User: The target is 2,3,4,5-tetrahydropyridine-2,6-dicarboxylate N-acetyltransferase, with this sequence: MMLSFSGKMPRDEGAVFVAANATVLGDVTLGRGVNIWYGAVLRADEGALILGENSNVQDNAVLHCDPGGQVVLGKNVTVGHSALVHGCTVGDNSLIGMHATILNHAVVGKNCIIGAGALVPEGMVIPDNSVAVGVPARVIKTIRDDQLAHNIENAKAYVEMGRQHAALGSHAEK

The starting nanobody is: DVQLQASGGGSVQAGGSLRLSCVASQNISSIKVLGWYRQVPGSQRERVALIGRSIADYAGSVEGRFTISRDNAKNSIYLQMNNLKPEDSAVYYCRAEKKSEYWGQGTQVTVSS

Where do they meet?

Advisor: Mainly on a helical stretch of the target, from the acidic Asp145 and Asp146 past Ala149 and Ile152 to Glu153 and Lys156. The nanobody's Arg47 and Arg95 form salt bridges with Asp145, and its CDR2 lies along the helix. All structures and binding effects here are computed, not measured. Numbering runs sequentially along each chain, without an antibody scheme. Mutated residues are always the nanobody's, and their contact partners the target's.

User: What about Leu50 to Gln with Glu97 to Gln? Leu50 rests on Asp145 and Ala149, while Glu97 hydrogen-bonds to the Asp146 backbone, close to both aspartates.

Advisor: Predicted affinity falls sharply, and no reliable binding arrangement emerges. Removing a negative charge near aspartates looks attractive, but lost hydrophobic packing at 50 may outweigh any benefit.

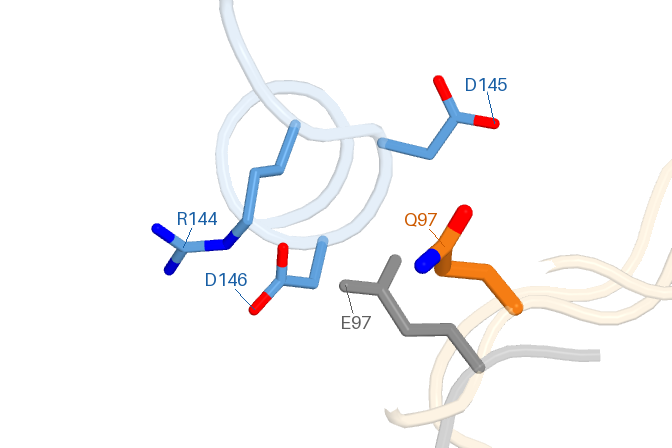
Glu97 to Gln beside Arg144, Asp145 and Asp146, with the old side chain gray, the new one orange and target residues blue. The close-ups each come from a single predicted structure, whose polar contacts are dashed; a bond that most other predictions lack is treated as absent in the text.

User: And Val33 to Ser with Gly52 to Leu? Val33 contacts both aspartates, and Gly52 grazes Glu153.

Advisor: The modelled interface deteriorates badly, leaving the nanobody's placement uncertain. Serine offers less nonpolar surface, and leucine may crowd the helix.

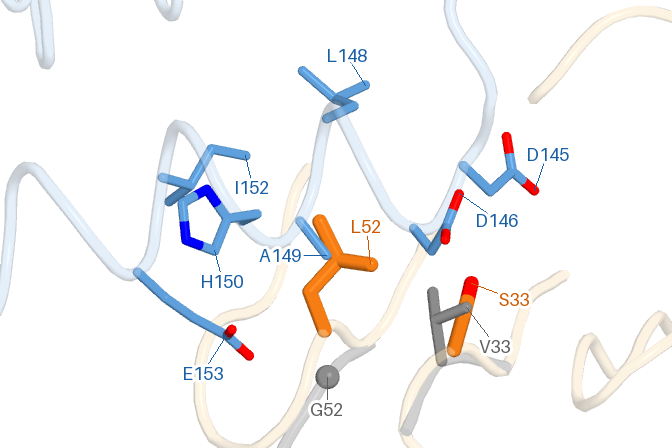
Val33 to Ser and Gly52 to Leu, overlaid on the starting pose near Asp145, Asp146 and Glu153.

User: Asp57 hydrogen-bonds to Asn93 and touches Ile152. What if it becomes Gly, and backbone-binding Glu97 becomes Asp?

Advisor: The calculation strongly disfavors the pair and settles on no pose. Glycine probably leaves Ile152 less covered, while aspartate keeps the charge with less reach.

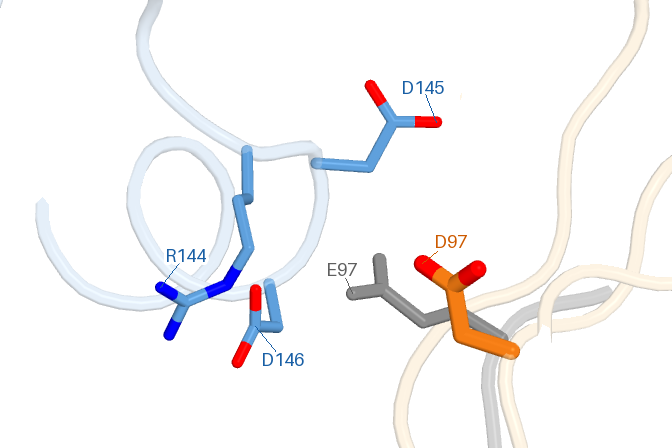
Glu97 to Asp near Arg144, Asp145 and Asp146.

User: Suppose Asp57, by Asn93 and Ile152, goes to Arg, and Arg53, just brushing Glu153, goes to Gln?

Advisor: The modelled interaction gets much weaker. Without dependable contacts the cause is unclear, though a long, charged arginine may fit poorly beside Ile152.

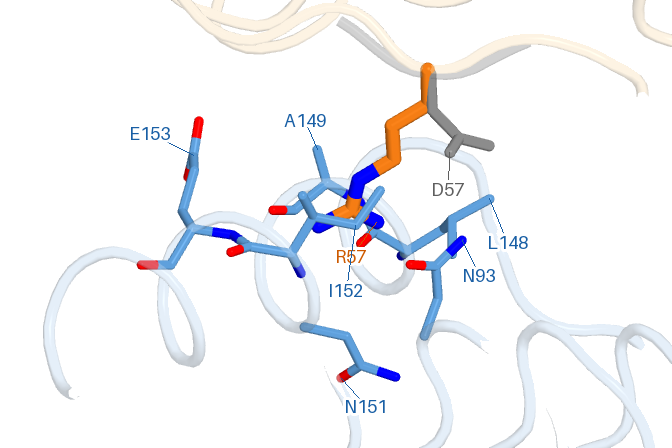
Asp57 to Arg, overlaid on the starting pose near Asn93, Leu148 and Ile152.

User: How about Leu50 to Lys, over Asp145 and Ala149, with Glu97 to Asp beside the aspartates?

Advisor: This is predicted to destabilize the complex severely, with no trustworthy docking. Lysine might complement Asp145, but partly burying a charge could cost more than it returns.

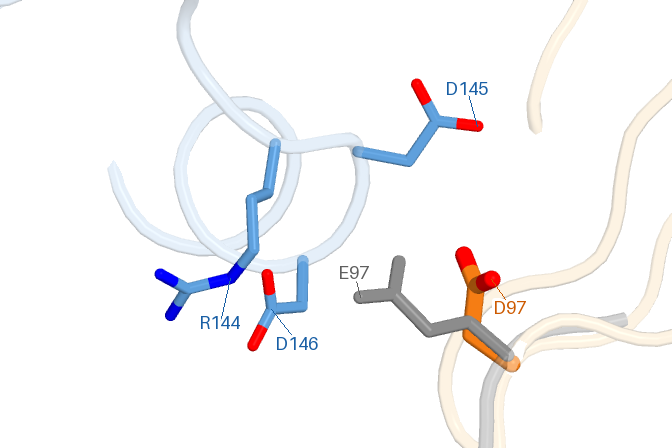
Glu97 to Asp, overlaid on the starting pose by Asp145 and Asp146.

User: Ile55 lies against Ala149, Ile152 and Glu153. What does Ile55 to Tyr do, with Leu50 to Val next to Ala149?

Advisor: Predicted affinity falls steeply, and the geometry is unresolved. Valine may not reach its partners, or the ring may be too bulky at 55.

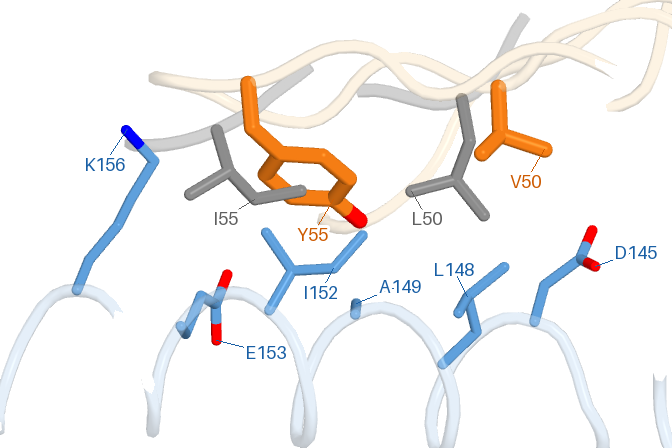
Leu50 to Val and Ile55 to Tyr near Asp145, Ala149, Ile152 and Glu153.

User: Val33 and Glu97 both touch Asp146. What of Val33 to Trp with Glu97 to Thr?

Advisor: The variant is heavily disfavored by the calculation and has no clear placement. Tryptophan may overfill valine's space, and threonine may fall short of the target backbone.

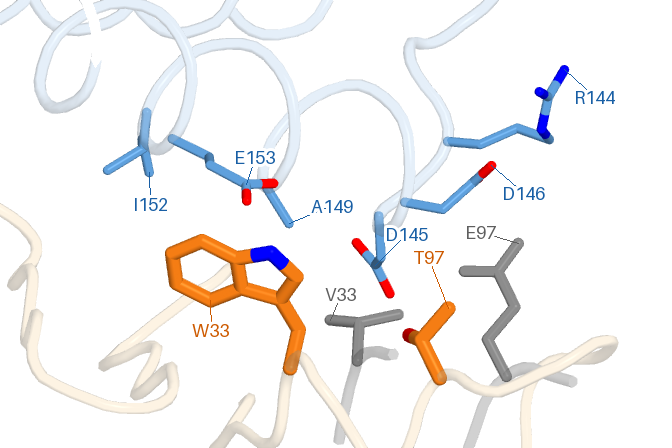
Val33 to Trp and Glu97 to Thr around Asp145 and Asp146.

User: And Leu50 to Pro, at Asp145 and Ala149, with Arg53 to Lys at the edge of Glu153?

Advisor: The modelled interface deteriorates greatly, yielding no credible pose. Lysine preserves the charge, so proline, which can distort a beta strand, is the likelier culprit.

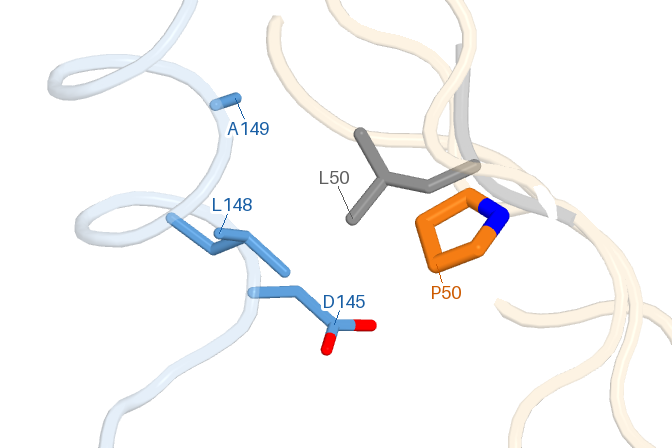
Leu50 to Pro, overlaid on the starting pose near Asp145, Leu148 and Ala149.

User: What about Ile55 to Leu, against Ile152, with Arg95 to Phe, at the Asp145 salt bridge?

Advisor: The modelled interaction becomes far weaker, with no definite arrangement. Phenylalanine cannot pair with a carboxylate, a plausible cause, though leucine's different branching could matter too.

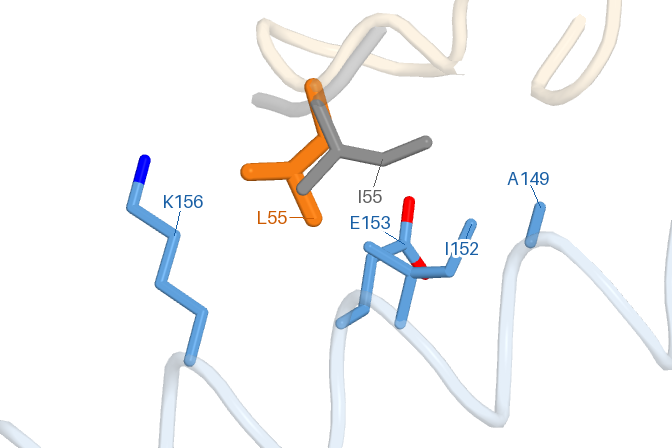
Ile55 to Leu, overlaid on the starting pose by Ala149, Ile152 and Glu153.

User: Ser54 makes a backbone hydrogen bond with Lys156. What if it becomes Gly, and Ile55, on the helix, becomes Arg?

Advisor: Predicted affinity falls a long way, and the contacts cannot be read reliably. Glycine may loosen the loop, while arginine puts charge on a partly nonpolar patch.

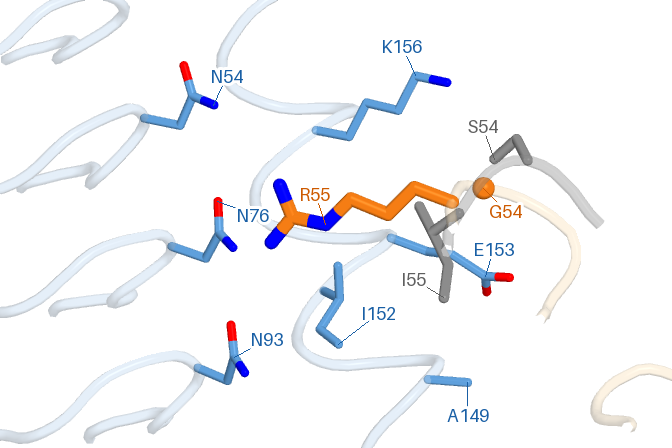
Ser54 to Gly and Ile55 to Arg, overlaid on the starting pose near Ile152, Glu153 and Lys156.

User: Glu97 sits near two negative charges. How does Glu97 to Lys fare, with Arg53 to Tyr bordering Glu153?

Advisor: The pair is predicted to destabilize the complex greatly, leaving its structure uncertain. Lysine cannot accept glutamate's backbone hydrogen bond, which may matter more than charge matching.

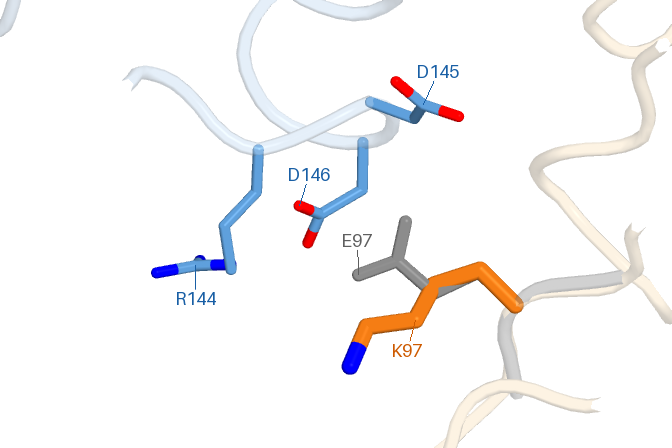
Glu97 to Lys, overlaid on the starting pose beside Arg144, Asp145 and Asp146.

User: Consider Gly52 to Asp, near Glu153, with Arg95 to Thr, opposite Asp145.

Advisor: The calculation disfavors this by a wide margin and finds no convincing pose. Both mutations make the nanobody more negative against an acidic surface, so either could be responsible.

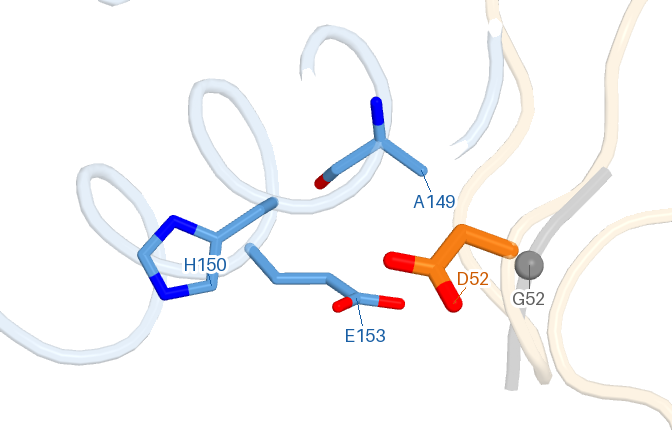
Gly52 to Asp, overlaid on the starting pose near Ala149, His150 and Glu153.

User: What about arginines replacing both Gly52, near Glu153, and Ser54, at Lys156?

Advisor: The modelled interface deteriorates sharply, with no settled orientation. Two long side chains may crowd this turn, and Arg54 could repel Lys156.

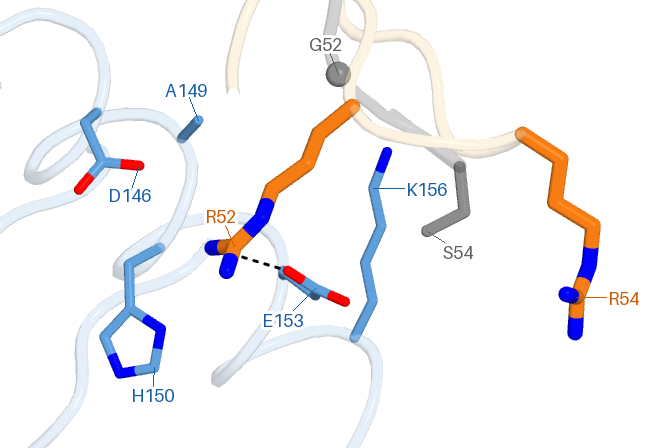
Gly52 to Arg and Ser54 to Arg near Ala149, Glu153 and Lys156.

User: And Asp57 to Asn, at Asn93 and Ile152, with Glu97 to Arg, at Asp146?

Advisor: The modelled interaction gets much weaker, and placement is again doubtful. Asparagine is the milder change, so suspicion falls on arginine, which cannot accept the backbone hydrogen bond. The starting sequence remains the working design.

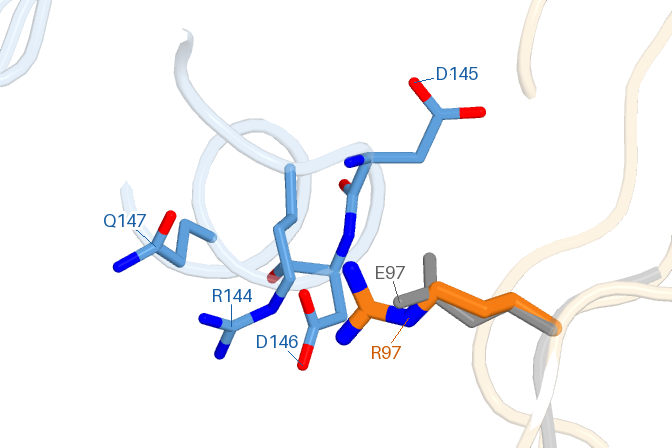
Glu97 to Arg, overlaid on the starting pose by Arg144, Asp145 and Asp146.

User: What happens with Ile55 to Val, against Ala149, Ile152 and Glu153, plus Asp57 to Tyr, at Asn93 and Ile152?

Advisor: The modelled interface improves, and this becomes the working design. Val55 keeps Ile152 and Glu153, while Tyr57 covers Leu148 and Ile152 and hydrogen-bonds to Asn111 instead of Asn93. Elsewhere, the nanobody's Glu97 gains packing on Asp145, and both Leu50 and Val55 lack the former Ala149 contact. Tyrosine plausibly suits a nonpolar patch with a polar rim, though neither mutation is tested alone.

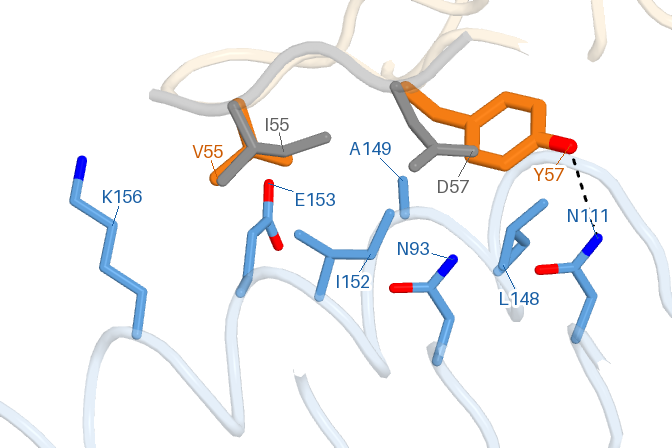
Ile55 to Val and Asp57 to Tyr among Asn93, Asn111, Leu148, Ile152 and Glu153.

User: In that design, Arg95 pairs with Asp145, and Glu97 pairs with Arg144 and bonds to both aspartates' backbones. What about Arg95 to Phe with Glu97 to Val?

Advisor: Predicted affinity falls, so the working design stays. Phe95 merely rests on Asp145 and Val97 on Asp146, while the nanobody's Glu101 now sits near the like-charged Asp145. Nonpolar contact apparently cannot replace the salt bridges and hydrogen bonds.

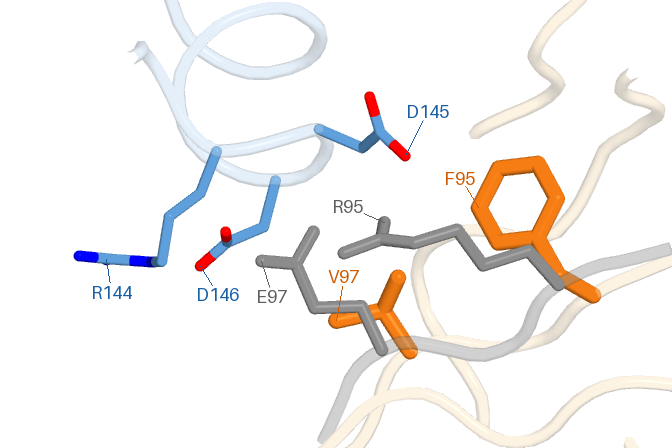
Arg95 to Phe and Glu97 to Val by Arg144, Asp145 and Asp146.

User: Neither Gly52 nor Lys99 holds a steady contact in the working design. What of Gly52 to Ser with Lys99 to Asp?

Advisor: They are predicted to stabilize the complex, and both enter the working design. Ser52 hydrogen-bonds to Glu153, suggesting that a small donor fits here. Asp99 has no persistent partner, so the contacts leave its contribution unexplained.

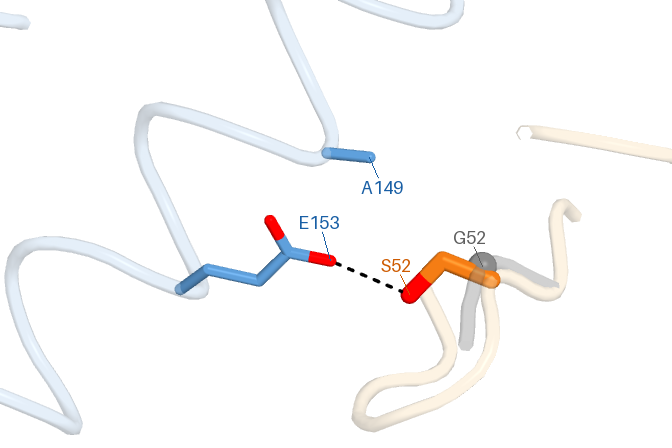
Gly52 to Ser beside Ala149 and Glu153.

User: And Ser52 to Phe, at that Glu153 bond, with Val55 to Arg, against Ile152 and Glu153?

Advisor: The calculation strongly disfavors them, and neither is kept. Phe52 lies on Asp146 and Ala149 without the hydrogen bond. Arg55 forms a salt bridge with Glu153 but leaves Ile152 and approaches the positive Lys156. The nanobody's Tyr57 switches its hydrogen bond from Asn111 to Glu153, Ser54 loses Lys156, and Leu50 loses Leu148. The added bulk probably shifts CDR2 along the site.

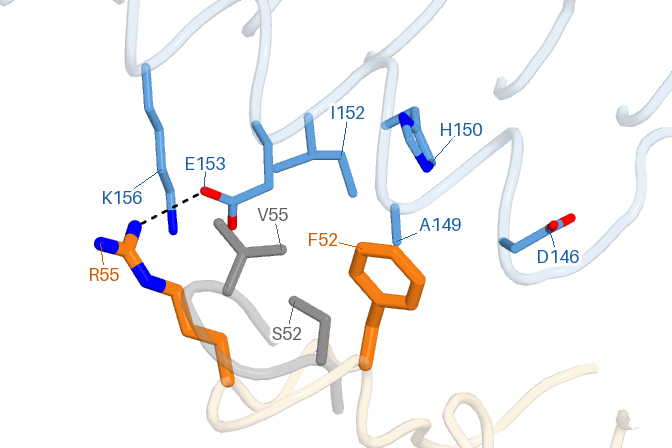
Ser52 to Phe and Val55 to Arg near Asp146, Ala149, Glu153 and Lys156.

User: Which design is best overall?

Advisor: The one carrying Ser52, Val55, Tyr57 and Asp99. Its modelled interface is confident and far better than the starting one.

Its sequence is: DVQLQASGGGSVQAGGSLRLSCVASQNISSIKVLGWYRQVPGSQRERVALISRSVAYYAGSVEGRFTISRDNAKNSIYLQMNNLKPEDSAVYYCRAEKDSEYWGQGTQVTVSS

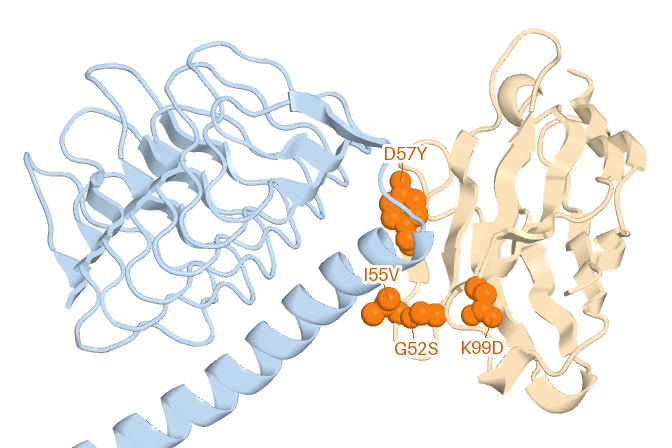
The whole final complex, with the target pale blue, the nanobody pale orange and the changed side chains as orange spheres.

User: What does this target want from a binder?

Advisor: The predictions favor surrounding the target's Asp145 with the nanobody's Arg47 and Arg95 for salt bridges, Tyr37 for a hydrogen bond, and Val33 and Leu50 for packing. They favor keeping Glu97, which binds the target backbone despite nearby negative charges. At the rim, the nanobody's Arg47 also reaches Asn129, and its Glu63 pairs with Lys75.

Along the helix, they favor small hydrogen-bonding residues at 52 and 54 facing Glu153, a compact hydrophobic residue at 55 on Ile152, and tyrosine at 57 spanning Leu148, Ile152 and Asn111.

They disfavor bulk at 52 and 55, replacing Leu50 or Arg95, and adding positive charge simply because the site is acidic. Every variant pairs two mutations, so these single-position preferences remain inferences.